Biochemist: The target is the high-potential iron-sulfur protein from Endozoicomonas: MDRRKFMQLGMACSLIPLISLDSAAETAPTGEVEEDETQAKALNYVRKASDAKDNPKYKEGNTCNNCMFFEPTKNNGCTLFAGRRVEQGGWCAAWNPKPA

The starting nanobody, numbered sequentially along its chain, is: EVQLLESGGGEVQPGGSLRLSCAASGFTSPILISSWYRQAPGKQREWVSIIVAEDFIGYAESVKGRFTISRDNAKNTLYLQMSSLRAEDTAVYYCARRTRESEGGYSELETYWGQGTLVTVKP

Computed backbone of the complex, before any changes:
Amino acid sequence: MDRRKFMQLGMACSLIPLISLDSAAETAPTGEVEEDETQAKALNYVRKASDAKDNPKYKEGNTCNNCMFFEPTKNNGCTLFAGRRVEQGGWCAAWNPKPA
Amino acid sequence: EVQLLESGGGEVQPGGSLRLSCAASGFTSPILISSWYRQAPGKQREWVSIIVAEDFIGYAESVKGRFTISRDNAKNTLYLQMSSLRAEDTAVYYCARRTRESEGGYSELETYWGQGTLVTVKP
Repeated sequence: MDRRKFMQLGMACSLIPLISLDSAAETAPTGEVEEDETQAKALNYVRKASDAKDNPKYKEGNTCNNCMFFEPTKNNGCTLFAGRRVEQGGWCAAWNPKPA
Repeated sequence: EVQLLESGGGEVQPGGSLRLSCAASGFTSPILISSWYRQAPGKQREWVSIIVAEDFIGYAESVKGRFTISRDNAKNTLYLQMSSLRAEDTAVYYCARRTRESEGGYSELETYWGQGTLVTVKP
């Protein structure tokens, strides 16, 4: 209920949770999401929302910064990417507005 | 209490099919993110598929065209239909579902995990 939720939230997608987090591990849990990663491609993630203007799901003004899955208090993490950092001015096809 | 119950794993020959189920109970808020992950022996957990909010669906490239994620909201159940299975699909498959737990001006999503169901594709 408690520590497992923290570990899942603070780690990047596809990373092993507990090992070598303090070291220069290849699969660092806090790494920034790259556009060419498998999940980033699947979600059509771009670091600049304007690069998504031809995507039929894109609407002007929608960015990670106003997305319900964006956690600015957690190092600009996105819950879709297991808490890994995204660009606040970016966008992905799973964008949803913050609830009222 | 929130519970996720996974089922449908087992042994299968290459080229075979399985359907995994993840039944949810105890949720008091709408489930916003539903996903499947897998972890092969000695490997890192990797993302397989996701449904976000109403209708966005994504797949890892390695399973695209072979796996189909779906859900039945009336039964609160998430599914993963797997076909054309290969030996590299052998793993423990985990259901993860995320919902809003807090109210107020700023909220975080809570993630709930199933215990996993083993899929073995015999060589």

Structural biologist: All the structures and binding effects we discuss are computed predictions, not measurements.

Biochemist: What happens when the binder's alanine 53, in CDR2, changes to leucine?

Structural biologist: Predicted binding is improved. Ala53 only grazes the target's Asn96, whereas leucine rests against Met68, Phe69 and Asn96. The binder shifts and its Arg100 loses contact with target Pro99, but the added nonpolar packing probably outweighs that. This design becomes the baseline.

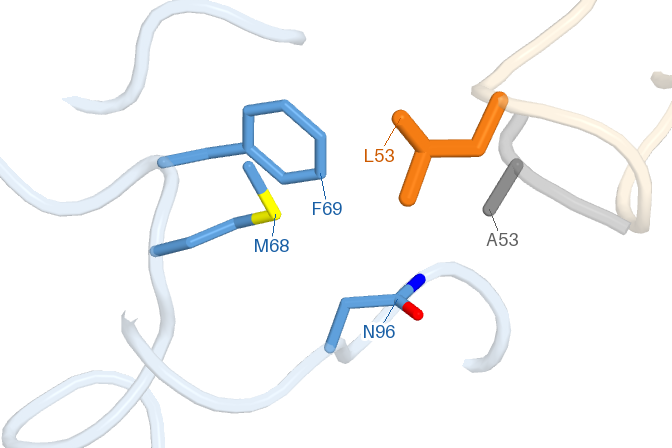
Alanine 53 to leucine, with the old side chain gray, the new one orange, and target Met68, Phe69 and Asn96 blue. Only one of the repeated predictions is pictured each time, with dashes for its possible hydrogen bonds; the description keeps to bonds found in a majority of the models.

Biochemist: What about leucine 32 to methionine in CDR1, with valine 52 to leucine in CDR2?

Structural biologist: That design ranks far lower, so the baseline stays. Binder Leu32 only brushes target Met68 and Phe69, while Val52 nestles against the target's Phe69, Leu80 and Ala94. A larger leucine may crowd that patch, but the mutant has no reliable modelled pose, and either mutation could be responsible.

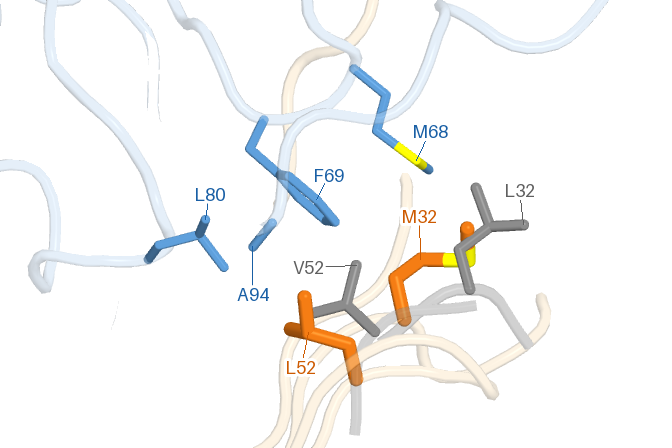
Valine 52 to leucine and leucine 32 to methionine, with target Met68, Phe69, Leu80 and Ala94.

Biochemist: And aspartate 55 to tyrosine in CDR2, with arginine 100 to phenylalanine in CDR3?

Structural biologist: The pair is predicted to be deleterious and is dropped. Binder Asp55 makes a backbone hydrogen bond to target Lys57. In a shifted pose, tyrosine instead hydrogen-bonds to the target backbone at Ala94 and Trp95 and lies against Ala94 and Asn96. Binder Phe100 reaches target Met68 and Pro99, where arginine has no stable contact. These added contacts don't explain the decline.

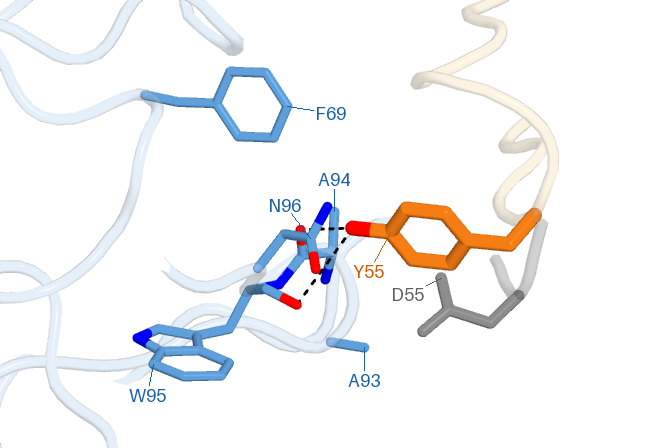
Aspartate 55 to tyrosine, with target Ala94, Trp95 and Asn96.

Biochemist: How does phenylalanine 56 to tryptophan in CDR2 fare, alongside tyrosine 112 to leucine in CDR3?

Structural biologist: Predicted binding is essentially unchanged, and neither is kept. Both rings at binder position 56 cover target Leu43, Ala93 and Ala94. Tryptophan adds a hydrogen bond to the Ala93 backbone, with no evident net benefit. Neither residue at 112 engages the target consistently.

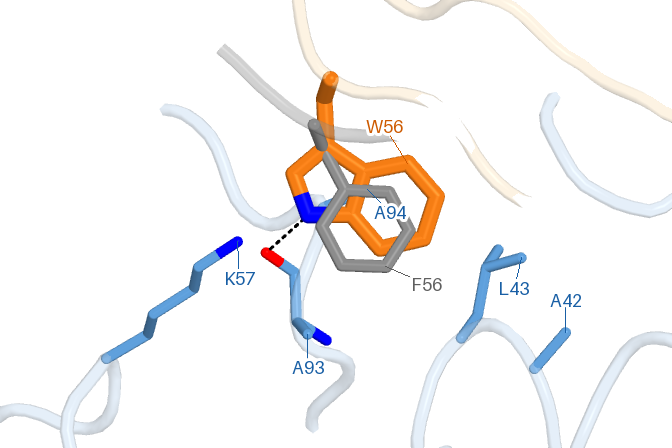
Phenylalanine 56 to tryptophan, with target Leu43, Ala93 and Ala94.

Biochemist: Suppose we change isoleucine 50 to leucine in CDR2 and glutamate 108 to glutamine in CDR3?

Structural biologist: The combination is predicted to be neutral, leaving the baseline in place. Binder Ile50 skims target Gln39, Leu43 and Leu80, while leucine settles against Leu43. Binder Glu108 leans on target Lys74, and glutamine hydrogen-bonds to it instead. These may simply be exchanges of similar value.

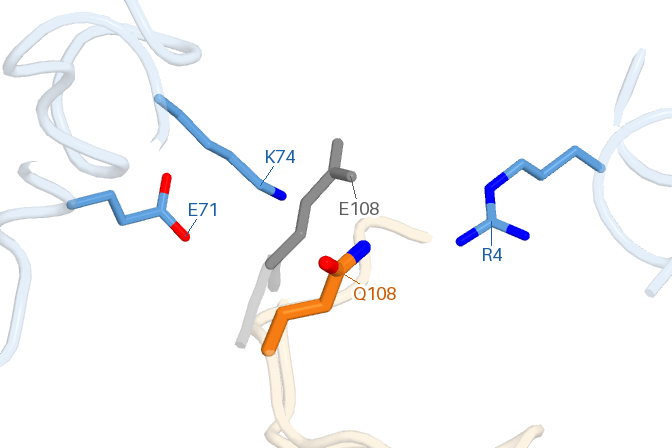
Glutamate 108 to glutamine, with target Arg4, Glu71 and Lys74.

Biochemist: What does valine 52 to glutamate do alone?

Structural biologist: It is expected to reduce affinity sharply, so valine stays. The model cannot place this mutant with confidence. Valine faces the target's nonpolar Phe69, Leu80 and Ala94, and burying a carboxylate there would probably strip away its water without supplying a partner for the charge.

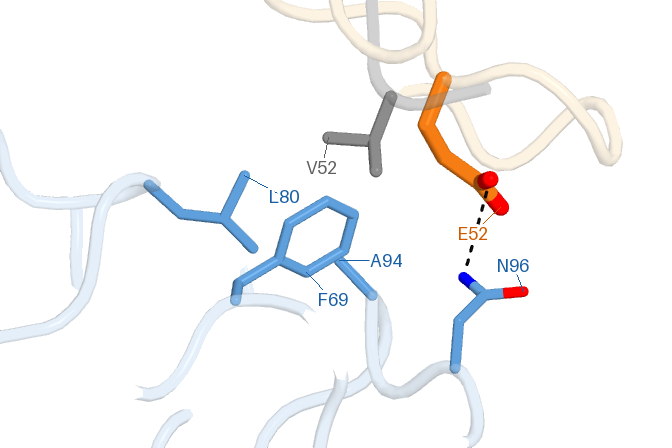
Valine 52 to glutamate, with target Phe69, Leu80 and Ala94.

Biochemist: And aspartate 55 to lysine with phenylalanine 56 to methionine?

Structural biologist: Predicted binding is greatly reduced, and both are discarded. In the baseline, these CDR2 neighbours supply the backbone hydrogen bond to target Lys57 and the ring over Leu43, Ala93 and Ala94. Reversing a charge near a lysine could hurt, as could losing the ring, but there is no trustworthy pose to inspect.

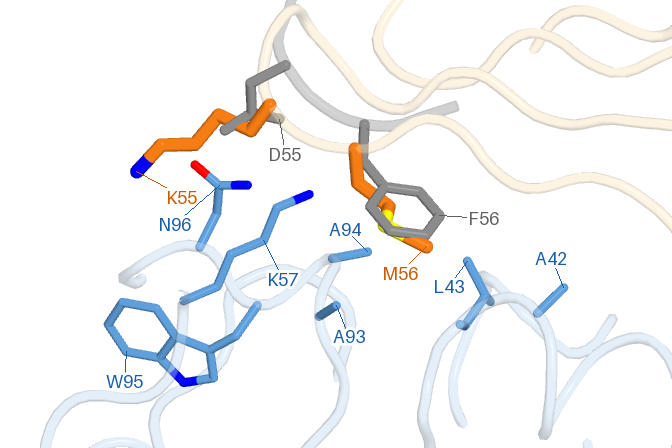
Phenylalanine 56 to methionine and aspartate 55 to lysine, with target Leu43, Lys57, Ala93 and Ala94.

Biochemist: How about valine 52 to isoleucine with phenylalanine 56 to isoleucine?

Structural biologist: This design ranks lower and is set aside. As the pose moves, binder position 52 keeps target Phe69 and Leu80 but trades Ala94 for Leu43. Position 56 retains only Ala94, losing Leu43 and Ala93. A branched chain seems to cover that surface less well than a ring, though the mutation at 52 may contribute too.

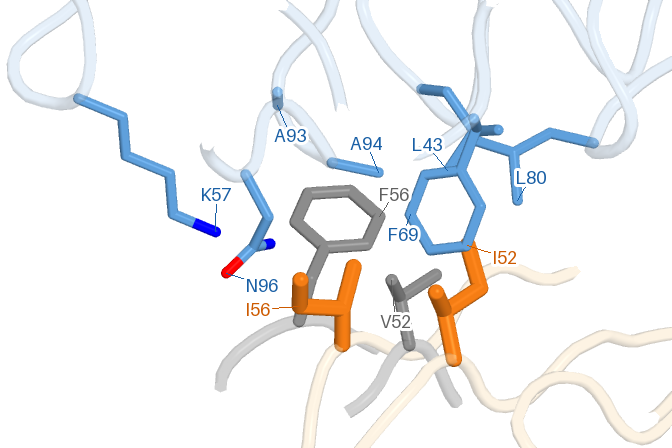
Valine 52 and phenylalanine 56 each to isoleucine, with target Leu43, Phe69, Leu80, Ala93 and Ala94.

Biochemist: What comes of tyrosine 106 to leucine, in CDR3?

Structural biologist: It ranks about level with the baseline and isn't adopted. The pose changes, but neither side chain holds a lasting contact with the target, which probably explains the indifference.

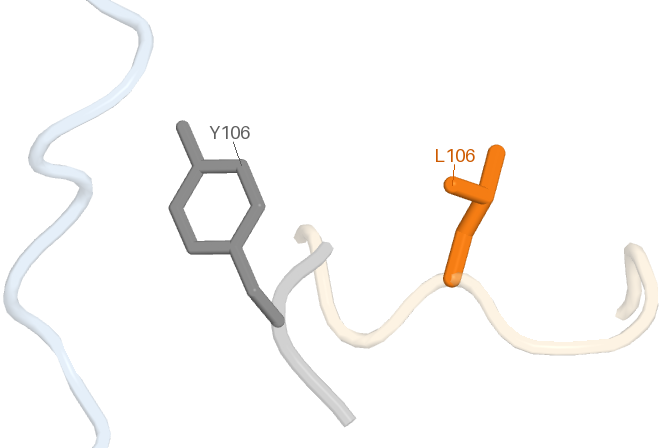
Tyrosine 106 to leucine, with the old binder overlaid on the new pose and no target residue near enough to draw.

Biochemist: And aspartate 55 to glycine with phenylalanine 56 to leucine?

Structural biologist: Together they are predicted to be strongly deleterious, so the baseline holds. No dependable pose emerges. Glycine may loosen the stretch of CDR2 that bonds to target Lys57, and leucine removes the ring covering Leu43, Ala93 and Ala94. Their effects can't be separated.

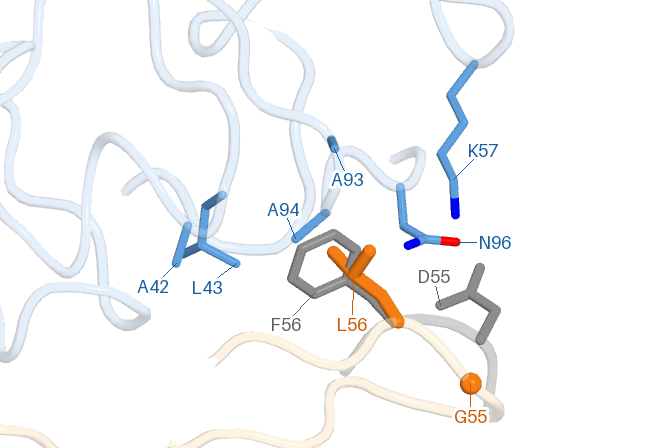
Phenylalanine 56 to leucine and aspartate 55 to glycine, with target Leu43, Lys57, Ala93 and Ala94.

Biochemist: What about glutamate 108 to tyrosine by itself?

Structural biologist: Predicted binding is about the same, so this design isn't carried forward. Glutamate lies against target Lys74, while tyrosine only grazes it in an altered pose. As with glutamine, this suggests that the binder's negative charge here is dispensable.

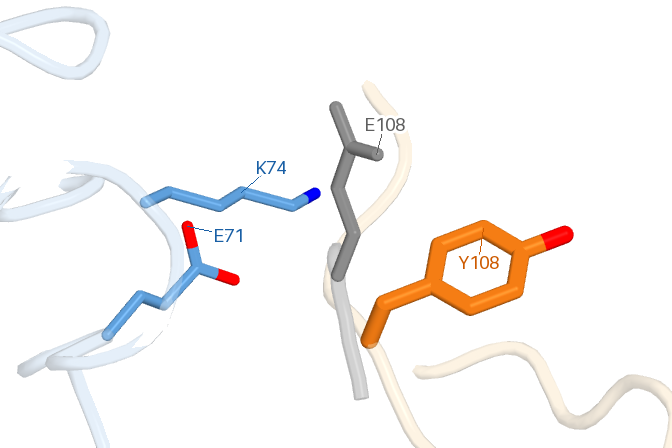
Glutamate 108 to tyrosine, with target Glu71 and Lys74.

Biochemist: And if glutamate 108 to tyrosine comes with isoleucine 33 to valine, in CDR1?

Structural biologist: That pair is expected to enhance affinity, and both enter the baseline. Binder Ile33 contacts target Phe69, Thr79 and Leu80; valine keeps Phe69 and Leu80 as the pose adjusts. Binder Tyr108 merely brushes target Glu71 and Lys74. Since the tyrosine alone is neutral, valine appears to make the difference, at least in its company. A smaller side chain might seat the binder better, but the contacts don't show why.

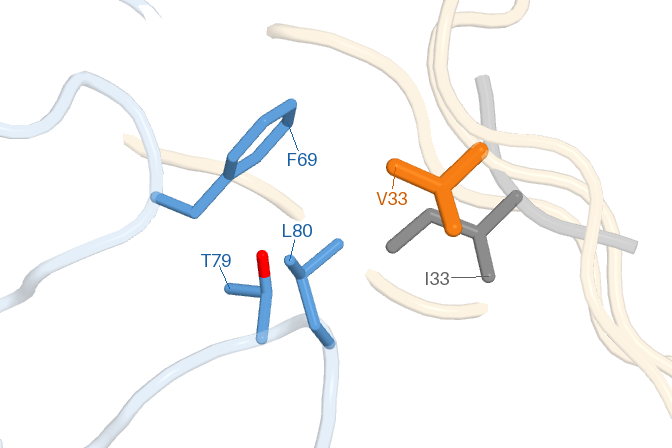
Isoleucine 33 to valine, with target Phe69, Thr79 and Leu80.

Biochemist: How does valine 52 to serine compare?

Structural biologist: It ranks far lower, and valine is retained. The mutant's placement is uncertain, but small, polar serine would offer little to target Phe69, Leu80 and Ala94. Together with the glutamate, leucine and isoleucine designs, this suggests that both nonpolar character and size matter here.

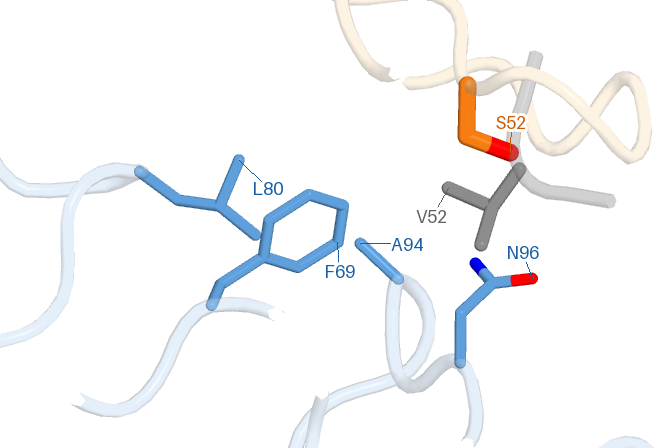
Valine 52 to serine, with target Phe69, Leu80 and Ala94.

Biochemist: What about phenylalanine 56 to methionine with tyrosine 108 to leucine?

Structural biologist: Predicted binding is reduced, so neither stays. Methionine still reaches target Leu43, Ala93 and Ala94, and leucine rests on Glu71, which tyrosine only skims. However, the binder moves, separating its framework Trp47 from target Leu43 and its Ile50 from target Leu80. Those losses may explain the result. Every design lacking an aromatic residue at 56 ranks lower, although each carries a second mutation.

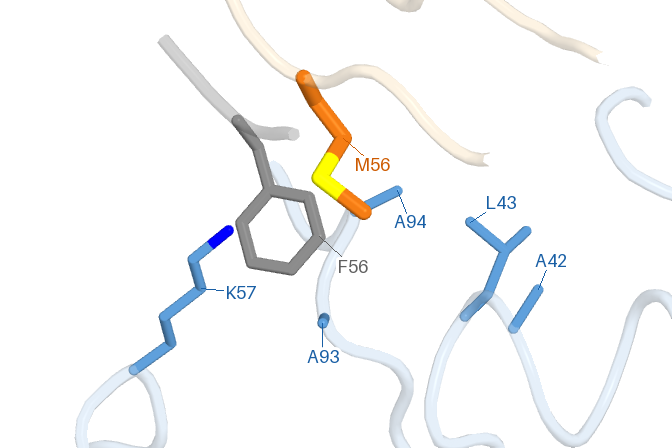
Phenylalanine 56 to methionine, with target Leu43, Ala93 and Ala94.

Biochemist: And glycine 58 to alanine, in CDR2?

Structural biologist: This mutation is predicted to be beneficial and joins the baseline. Glycine has no persistent contact, whereas alanine's methyl group meets Ala42 in a target helix. The pose shifts, and binder Leu53 regains contact with target Met68. The methyl probably fills a small gap and may also stiffen the backbone.

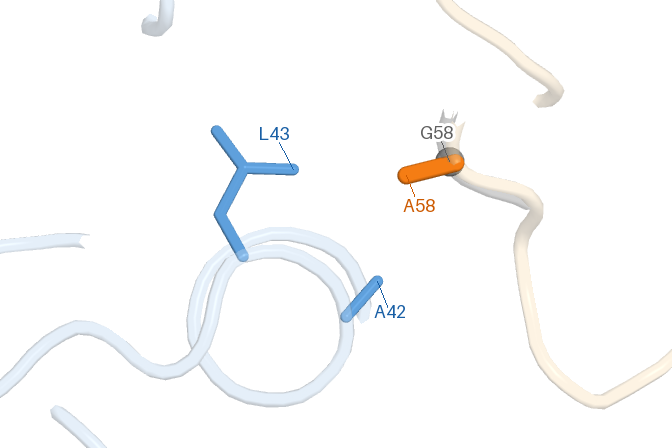
Glycine 58 to alanine, with target Ala42 and Leu43.

Biochemist: What does leucine 109 to histidine do in CDR3?

Structural biologist: It is predicted to be neutral, so leucine remains. Binder Leu109 sits against target Phe69 and Thr79, with a backbone hydrogen bond to Glu71. Histidine preserves these in a shifted pose, packs against Glu71, and adds hydrogen bonds to Glu71 and Thr79. The new bonds may only repay the cost of taking polar groups out of water.

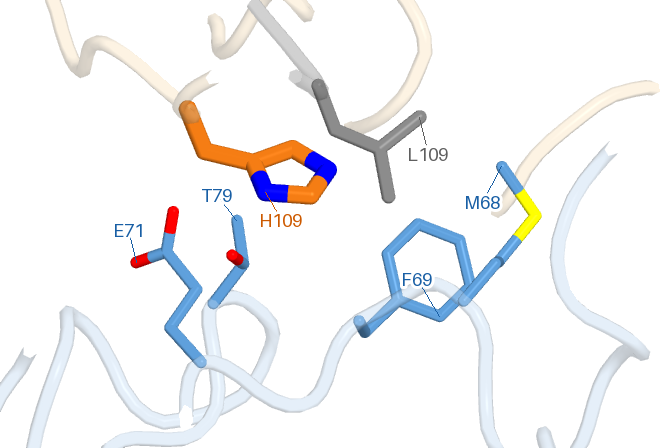
Leucine 109 to histidine, with target Phe69, Glu71 and Thr79.

Biochemist: How about serine 29 to glycine in CDR1, with arginine 98 to valine in CDR3?

Structural biologist: The design ranks higher and becomes the baseline. Neither residue at binder position 29 makes a stable contact. Binder Arg98 lies against target Thr79 and hydrogen-bonds to its backbone; valine keeps the packing without the bond. A compact, uncharged side chain may be easier to bury there, but glycine could also help by reshaping CDR1, so neither gets sole credit.

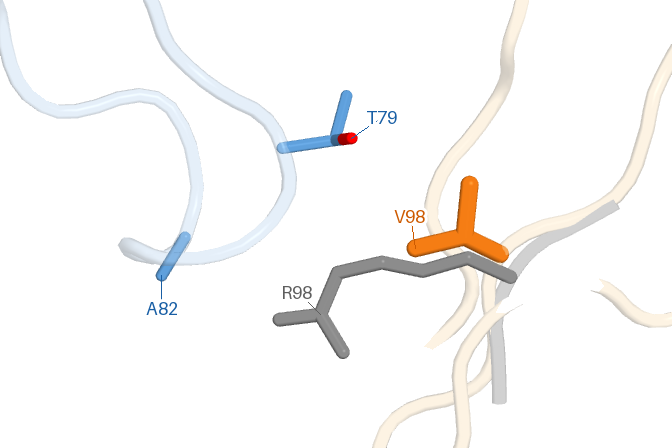
Arginine 98 to valine, with target Thr79 and Ala82.

Biochemist: Which design is best overall?

Structural biologist: This latest baseline, which ranks far above the start and has a confidently predicted interface. It carries serine 29 to glycine, isoleucine 33 to valine, alanine 53 to leucine, glycine 58 to alanine, arginine 98 to valine and glutamate 108 to tyrosine.

Its sequence is: EVQLLESGGGEVQPGGSLRLSCAASGFTGPILVSSWYRQAPGKQREWVSIIVLEDFIAYAESVKGRFTISRDNAKNTLYLQMSSLRAEDTAVYYCARVTRESEGGYSYLETYWGQGTLVTVKP

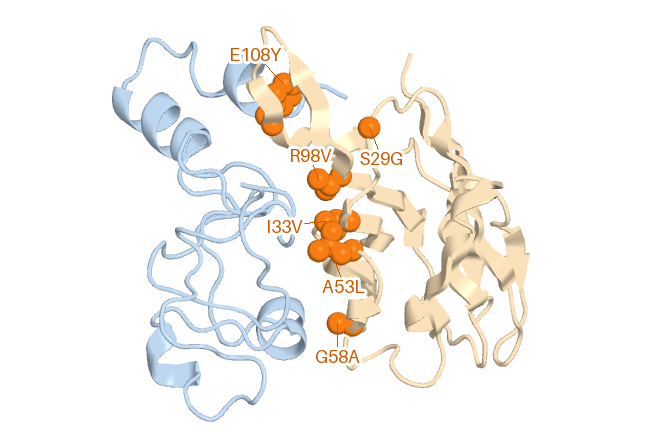
The whole final complex, with the target pale blue, the binder pale orange, and side chains that differ from the start as orange spheres.

Biochemist: So what does this target want from a binder?

Structural biologist: The predictions favor closely fitted nonpolar side chains, especially in CDR2. The binder's Val33 and Val52 meet the target's loop residues Phe69 and Leu80, with Ile50 also on Leu80. Leucine at 53 spans target Met68, Phe69 and Asn96, and an aromatic ring at 56 covers Leu43, Ala93 and Ala94. Binder Trp47 lies along the target's helical Thr38, Gln39, Ala42 and Leu43, while a small alanine at 58 meets Ala42. From CDR3, Val98 and Leu109 contact target Thr79, with Leu109 also reaching Phe69. Histidine is tolerated at 109, and positions 106 and 108 have room for variation.

The predictions argue against polar or charged residues at 52. Less certainly, because those mutations come in pairs, they disfavor enlarging Val52, replacing Asp55 or removing the ring at 56. Designs that add hydrogen bonds rank no higher here, so the predictions favor attending first to side-chain size and nonpolar fit.